Researcher: The target is a bacterial DUF1018 domain-containing protein, with this sequence: MLDHKKLAVIHIVKKELKISEQEYRDTLEKISGVRSAKDLDNSDFQRLMRYFAKSGHYRASREGITFRQRMYIKHLLQDLAWDATHYTNFLKKYYKISETEALSKKEAGKVIESLKHILAGRK

The starting nanobody is: QVKLQESGGGLVQPGESLTLSCAVSVRVSVLLSAGWYRQAPGKQREMVASIDFYGSLNYLDSVKGRFTVSRDNTKNTVKLQMNSLKPEDTAIYYCNAKRRRRKREVDYWGQGTQVTVSS

Folding the sequences together gives this model.
């Protein structure tokens, strides 16, 4: 049985991806064989999070981070020479998330502008 | 448990089209994958077309552009549209569905439907 933090994460992701209750229950069953999040184990949780993250790319509303924004962030990070730890800390500090794939289109735009400003200040 | 029943097989001329249908006893959206396999006499069963758990379509190279797999969640069916049929497509066609049961993936198979393309 998953702890309350992981259950809360599932509910947050469900809302961010804007999936219907029927699609949510069908997805739980497809990925794990159970119809309630309370019956998931930790390995099912990891598989479900991976599925939602990838489905967010293919089924993300027009509000999710685009492929072009993701590539632009990647190029800016290369120019800044930031490692993954530095970038992750930046996201956690300013956006309260740990992965680029969780950004909305609007949030990704703000991340891009922030990185551009930091890069410009380096000369 | 998933029950699968194929229909739509038959005898056709080269270049003609045929639509296979598979009735599924559960909602298609709960399946890990669904698709079609075929087996010609003396040959191994091979995947022809499938829909994976992300909804992506996969095809055997020799049928790409001629065959289309789809699902109908309203009717709980999986369909295979076969266009430009060739004698080489002659086989028994099997509906397949995969479902996760606890920690295992379980395959379910229909009884098959014969497709014969005359030479």
């Amino acid at each position: 049985m998953l702890d309350h933090k992981k259950l809360a994460v599932i509910h947050i992701v469900k809302k961010e991806l804007k999936i219907s209750e029927q699609e949510y229950r069908d997805t739980l069953e497809k990925i794990s064989g159970v119809r309630s999040a309370k019956d998931l184990d930790n390995s099912d949780f990891q598989r479900l999070m991976r599925y939602f993250a990838k489905s967010g790319h293919y089924r993300a509303s027009r509000e999710g981070i685009t492929f072009r924004q993701r590539m632009y962030i990647k190029h800016l990070l290369q120019d800044l020479a930031w490692d993954a730890t530095h970038y992750t800390n930046f996201l956690k500090k300013y956006y309260k998330i740990s992965e680029t794939e969780a950004l909305s289109k609007k949030e990704a735009g703000k991340v891009i502008e922030s990185l551009k400003h930091i890069l410009a200040g380096r000369k | 448990q998933v029950k699968l029943q194929e229909s739509g097989g038959g005898l056709v001329q080269p270049g003609e089209s045929l639509t296979l249908s598979c009735a599924v006893s559960v909602r298609v959206s709960v399946l890990l994958s669904a698709g079609w396999y075929r087996q010609a006499p003396g040959k191994q069963r091979e995947m022809v077309a499938s829909i994976d758990f992300y909804g992506s379509l996969n095809y055997l190279d020799s049928v790409k552009g001629r065959f289309t797999v789809s699902r109908d969640n309203t009717k709980n069916t999986v369909k295979l549209q076969m266009n430009s049929l060739k004698p080489e497509d002659t086989a028994i066609y099997y509906c397949n569905a995969k479902r996760r049961r606890r920690k295992r993936e379980v395959d379910y198979w229909g009884q098959g439907t014969q497709v014969t393309v005359s030479s």

Modeller: All structures and outcomes here are computed predictions, not laboratory measurements.

Researcher: Numbering each chain sequentially, what does Ser29→Asp in the binder's CDR1 do?

Modeller: It ranks worse than the starting design. Serine lies against the target's Asp26 and hydrogen-bonds to it, whereas the mutant cannot be placed reliably. Bringing negative charges together is the likely problem.

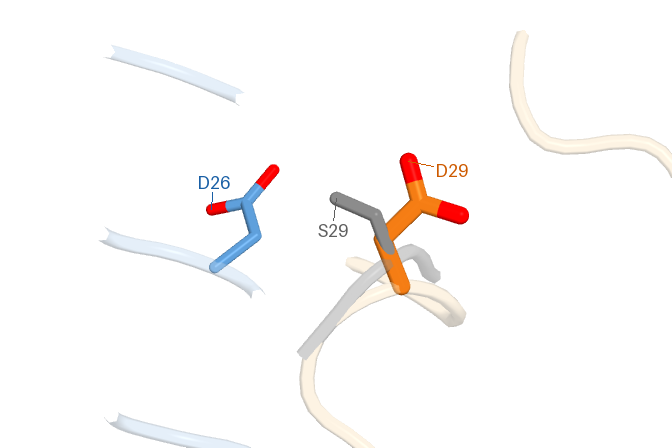
Ser29→Asp beside target Asp26, with the old side chain gray, the new one orange and the target blue. Only one of the repeated predictions is pictured each time, with dashes for its possible hydrogen bonds; the discussion ignores those that don't recur across predictions.

Researcher: What about Leu32→Ile, also in CDR1?

Modeller: This mutant ranks better and becomes the incumbent, the design that later replacements build on. Both side chains only graze the target's Lys30, so the contacts don't explain the gain. Isoleucine branches closer to the backbone, which might influence the loop's shape.

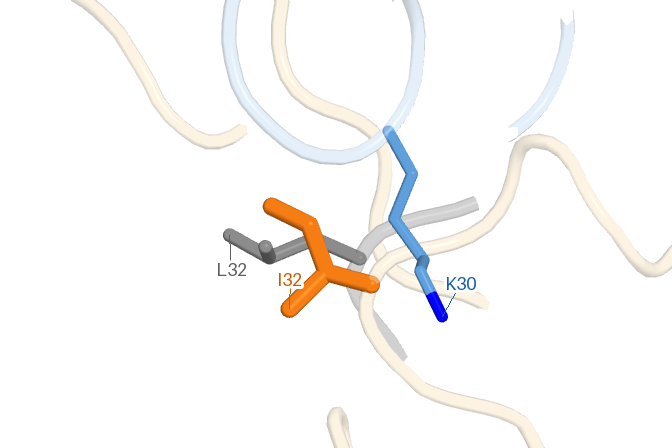
Leu32→Ile near target Lys30.

Researcher: How does Ser29→Tyr fare?

Modeller: Worse than the incumbent. Tyrosine rests against the target's Asp26, as serine does, and gains no new partner. Its ring may be too bulky for this spot.

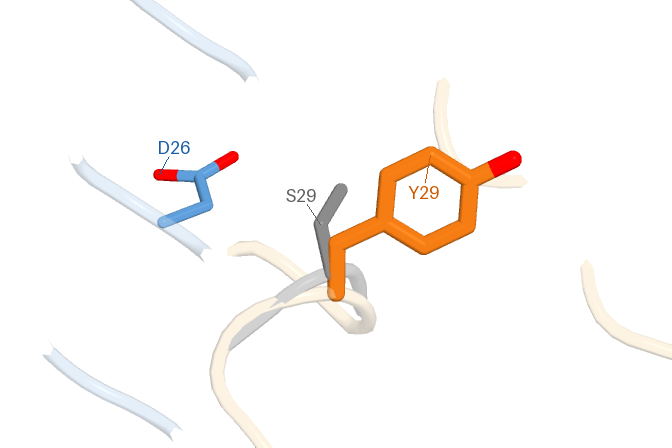
Ser29→Tyr beside target Asp26.

Researcher: And Arg27→Tyr in CDR1?

Modeller: That ranks far worse. Arginine lies against the target's Gln22, hydrogen-bonds to it and forms a salt bridge with Asp26. Tyrosine only brushes those residues, probably because a rigid, neutral ring cannot supply arginine's flexible reach and positive charge.

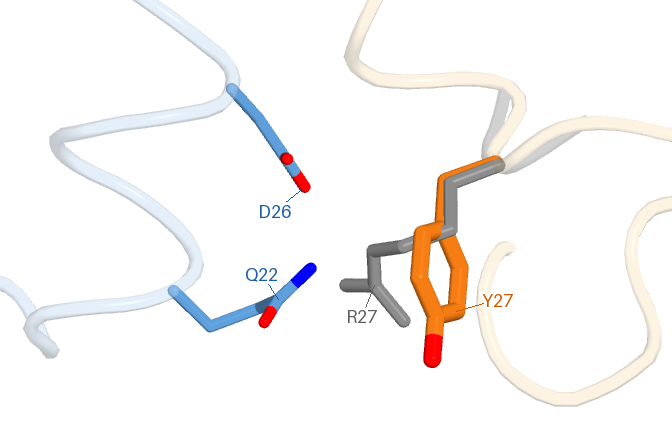
Arg27→Tyr with target Gln22 and Asp26.

Researcher: What happens with Arg104→Asp in CDR3?

Modeller: The ranking hardly moves, and the incumbent keeps Arg104. Neither residue has a lasting contact with the target, which may be why even a charge reversal is tolerated.

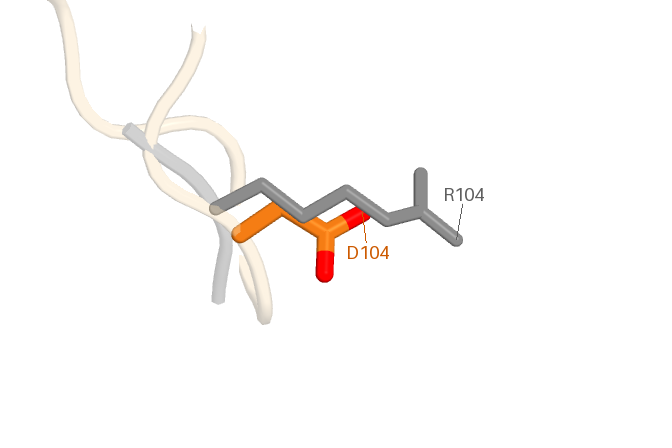
Arg104→Asp, with no target residue close enough to draw.

Researcher: And Tyr54→Asn in CDR2?

Modeller: It ranks worse. The binder's tyrosine sits against the target's Tyr51 and Lys54, which asparagine scarcely reaches. A broad ring seems better suited to covering an aromatic neighbour and the hydrocarbon stretch of a lysine.

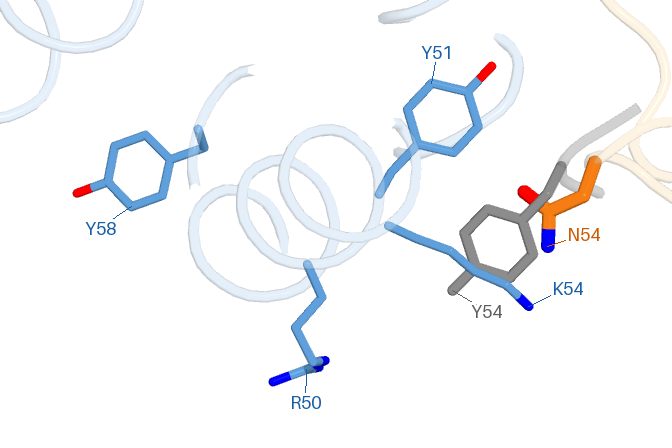
Tyr54→Asn with target Arg50, Tyr51, Lys54 and Tyr58.

Researcher: What does Arg99→Lys do in CDR3?

Modeller: The mutant ranks better, so Lys99 joins Ile32 in the incumbent. Lysine preserves arginine's salt bridge to the target's Glu29 and also nestles against that residue. The slimmer side chain may fit more closely while delivering the same charge.

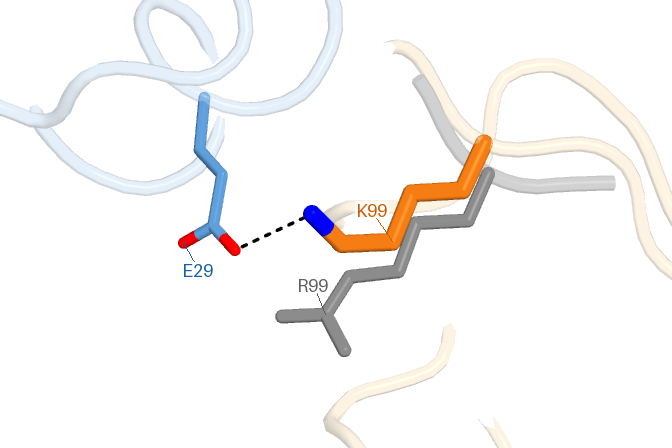
Arg99→Lys beside target Glu29.

Researcher: How about Leu31→Asn in CDR1?

Modeller: It ranks far worse. Leucine makes only glancing contact with the target's Lys30, yet with asparagine no dependable arrangement of the complex emerges. So faint a contact doesn't explain the loss. Perhaps leucine's size and hydrophobicity support the loop itself.

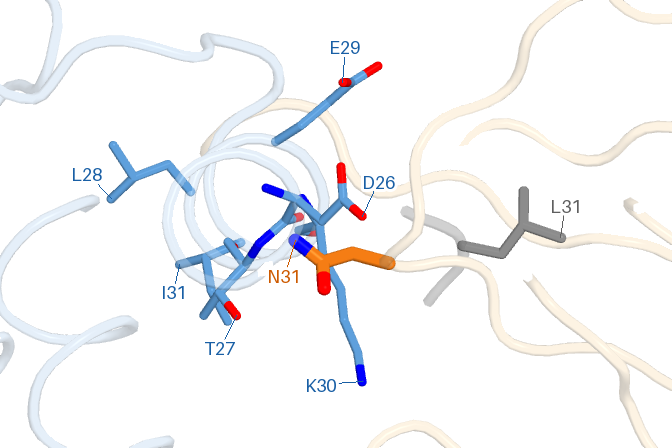
Leu31→Asn overlaid on the incumbent's pose, with target residues Asp26 through Ile31.

Researcher: And its neighbour, Val30→Thr?

Modeller: That comes out about level, so valine stays. Threonine has a similar branched shape and likewise rests on the target's Asp26 and Glu29, suggesting that shape matters here. The binder's Lys99 loses its close fit against Glu29, at no evident cost.

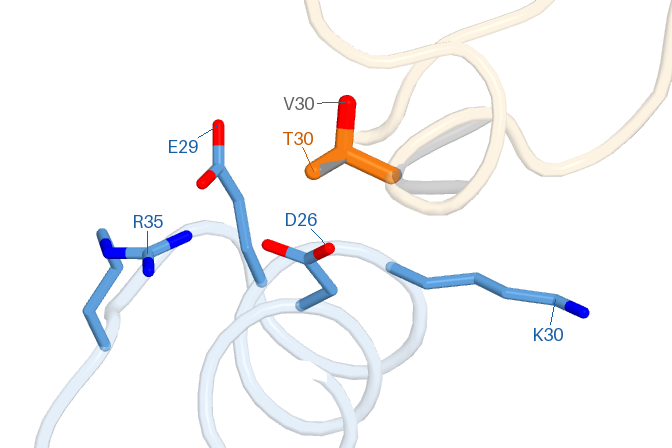
Val30→Thr with target Asp26, Glu29, Lys30 and Arg35.

Researcher: What comes of Phe53→Glu in CDR2?

Modeller: It ranks about the same and is not kept. Phenylalanine lies against the target's Lys30, Ile31 and Tyr51, with a backbone hydrogen bond to Lys30. Glutamate retains only that bond and the Tyr51 contact. Elsewhere, binder Arg100 settles against target Arg47, while binder Lys103 gains a hydrogen bond to Ser43 and a salt bridge with Asp44. These gains may offset the lost packing.

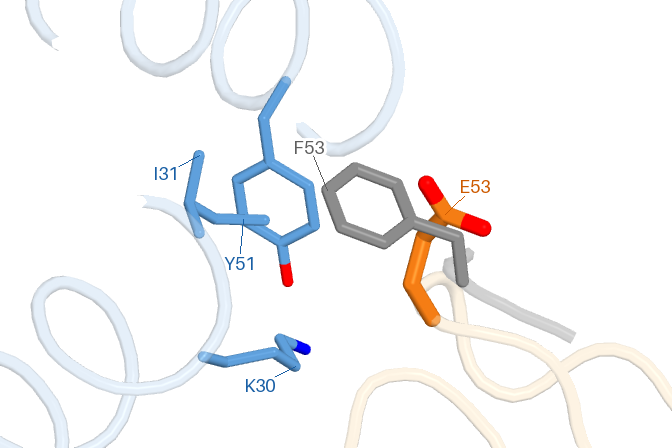
Phe53→Glu with target Lys30, Ile31 and Tyr51.

Researcher: And Tyr54→Asp?

Modeller: This one ranks worse. Like asparagine, aspartate only skims the target's Tyr51 and Lys54, which tyrosine covers, and its charge yields no salt bridge with the lysine. Binder Phe53 also loses contact with target Ile31, although binder Arg100 gains contact with Arg47. Both replacements at position 54 suggest a need for a larger side chain.

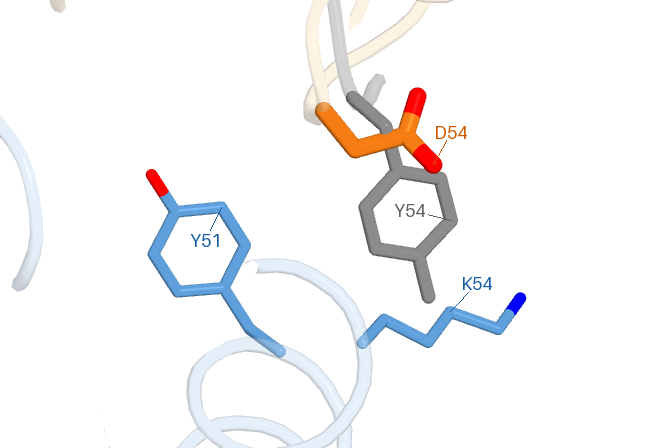
Tyr54→Asp with target Tyr51 and Lys54.

Researcher: How does Leu31→Phe compare?

Modeller: It ranks worse than the incumbent. Either side chain just grazes the target's Lys30. In the binder's CDR3, Lys103 gains a salt bridge with target Asp44 but approaches the positively charged Arg47, and Arg102 loses contact with target Val34. The larger ring may shift how the binder sits, so hydrophobicity alone appears insufficient.

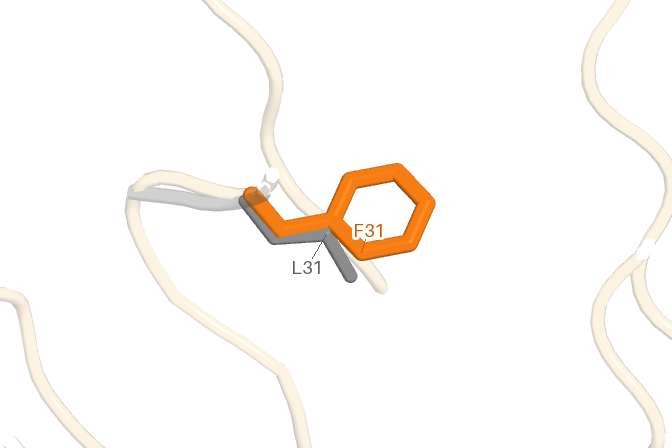
Leu31→Phe, with no target residue near enough to show.

Researcher: What about Arg104→Tyr?

Modeller: The ranking is essentially unchanged, and arginine remains. Tyrosine makes no steady contact with the target either, consistent with a position that contributes little to the interface.

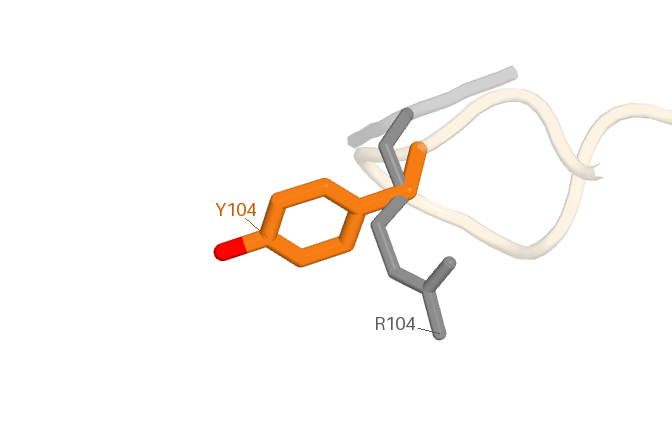
Arg104→Tyr, with no target residue within drawing range.

Researcher: And Arg27→His?

Modeller: Histidine ranks worse. The hydrogen bond and packing with the target's Gln22 disappear, along with the salt bridge to Asp26, leaving only faint contact. Histidine is shorter and mostly neutral, so this again points to arginine's reach and charge.

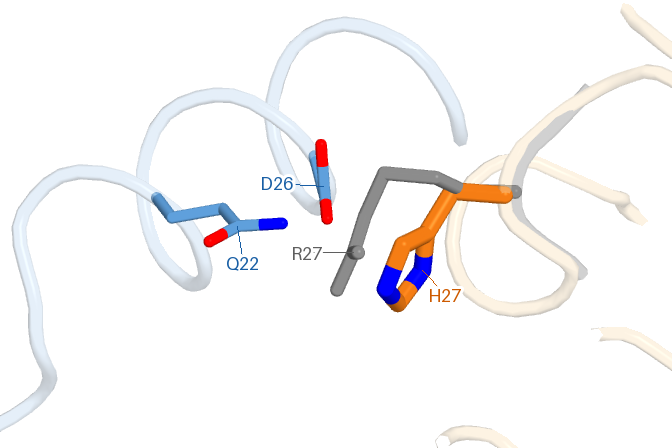
Arg27→His with target Gln22 and Asp26.

Researcher: What does Phe53→Leu do?

Modeller: It ranks better, and the incumbent now carries Leu53 alongside Ile32 and Lys99. Leucine still fits against the target's Lys30, Ile31 and Tyr51, though the backbone hydrogen bond to Lys30 is lost. Binder Arg100 gains contact with target Arg47, but that also occurs in mutants that don't improve. Possibly the smaller hydrophobic side chain fills this patch more comfortably.

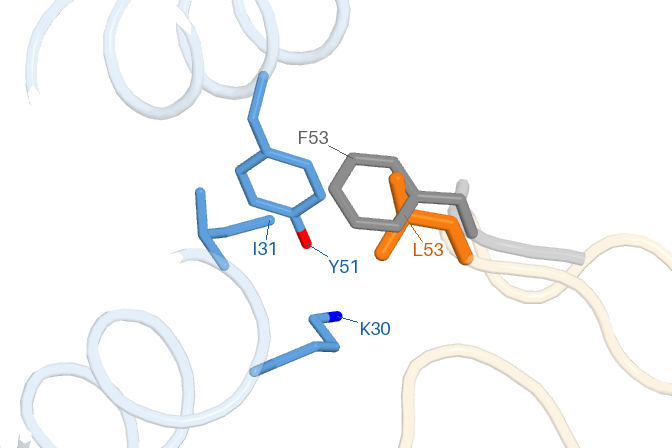
Phe53→Leu with target Lys30, Ile31 and Tyr51.

Researcher: With Leu53 in place, how does Leu31→Phe fare?

Modeller: Again it ranks worse. Contact with the target's Lys30 is marginal before and after, and binder Arg102 gains a hydrogen bond to the backbone of target Asp39. These contacts don't account for the decline, but the repeat suggests that leucine's shape matters.

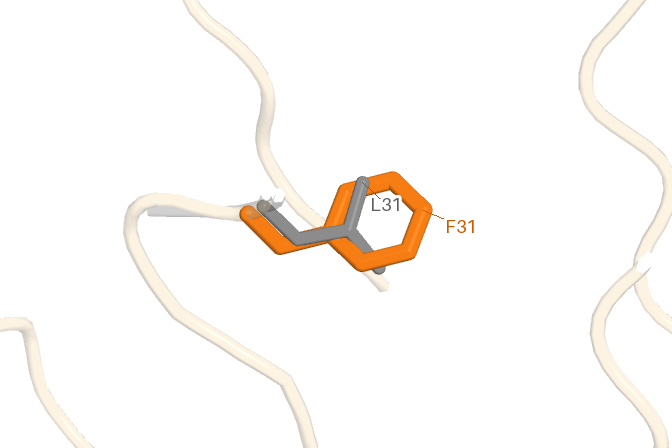
Leu31→Phe in the Leu53 design, with no target residue close enough to draw.

Researcher: And Arg102→His in CDR3?

Modeller: It ranks roughly level, so the incumbent stands. Arginine leans on the target's Val34, whereas histidine only brushes Ser32. Binder Arg100 gains a hydrogen bond to the backbone of target Ile31, which may compensate.

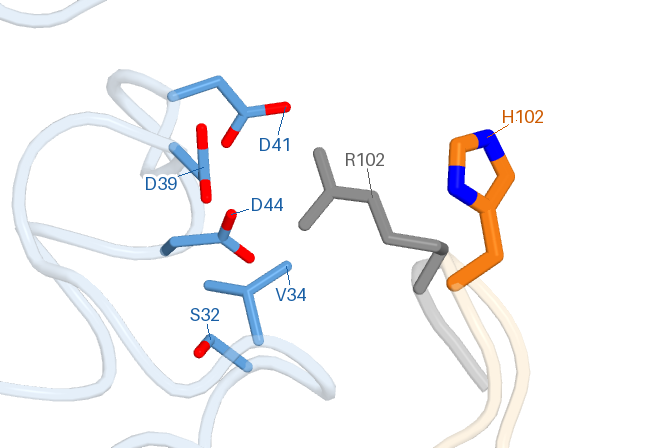
Arg102→His with target Ser32, Val34, Asp39, Asp41 and Asp44.

Researcher: Which design is best overall?

Modeller: The one carrying Leu32→Ile/Phe53→Leu/Arg99→Lys. It ranks far better than the start, and its interface is predicted with moderate confidence. Its sequence is: QVKLQESGGGLVQPGESLTLSCAVSVRVSVLISAGWYRQAPGKQREMVASIDLYGSLNYLDSVKGRFTVSRDNTKNTVKLQMNSLKPEDTAIYYCNAKKRRRKREVDYWGQGTQVTVSS

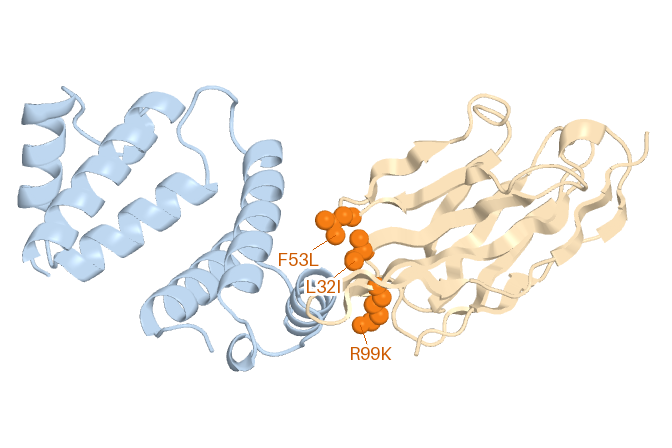
The final complex, with the target pale blue, the binder pale orange and the side chains of Leu32→Ile/Phe53→Leu/Arg99→Lys as orange spheres.

Researcher: What does this target want from a binder?

Modeller: The predictions favor long, positive side chains facing the acidic residues of this mostly helical site. Binder Arg27 pairs with target Asp26 and hydrogen-bonds to Gln22, while binder Lys99 pairs with Glu29. Binder Lys103 pairs with Asp41 in a target loop, though no replacement tests it. Close to target Asp26, compact neutral side chains suit the binder: serine at 29, and valine or threonine at 30.

In CDR2, they favor Leu53 against the target's Lys30, Ile31 and Tyr51, and the ring of Tyr54 against the target's Tyr51 and Lys54. Binder Leu31 and Ile32 are preferred despite scant contact, perhaps because they shape CDR1. Binder positions 102 and 104 tolerate the replacements tried.

The changes they disfavor are trading Arg27 for a neutral ring, putting an acidic or bulky residue at 29, shortening Tyr54 to a small polar side chain, and making Leu31 polar or aromatic.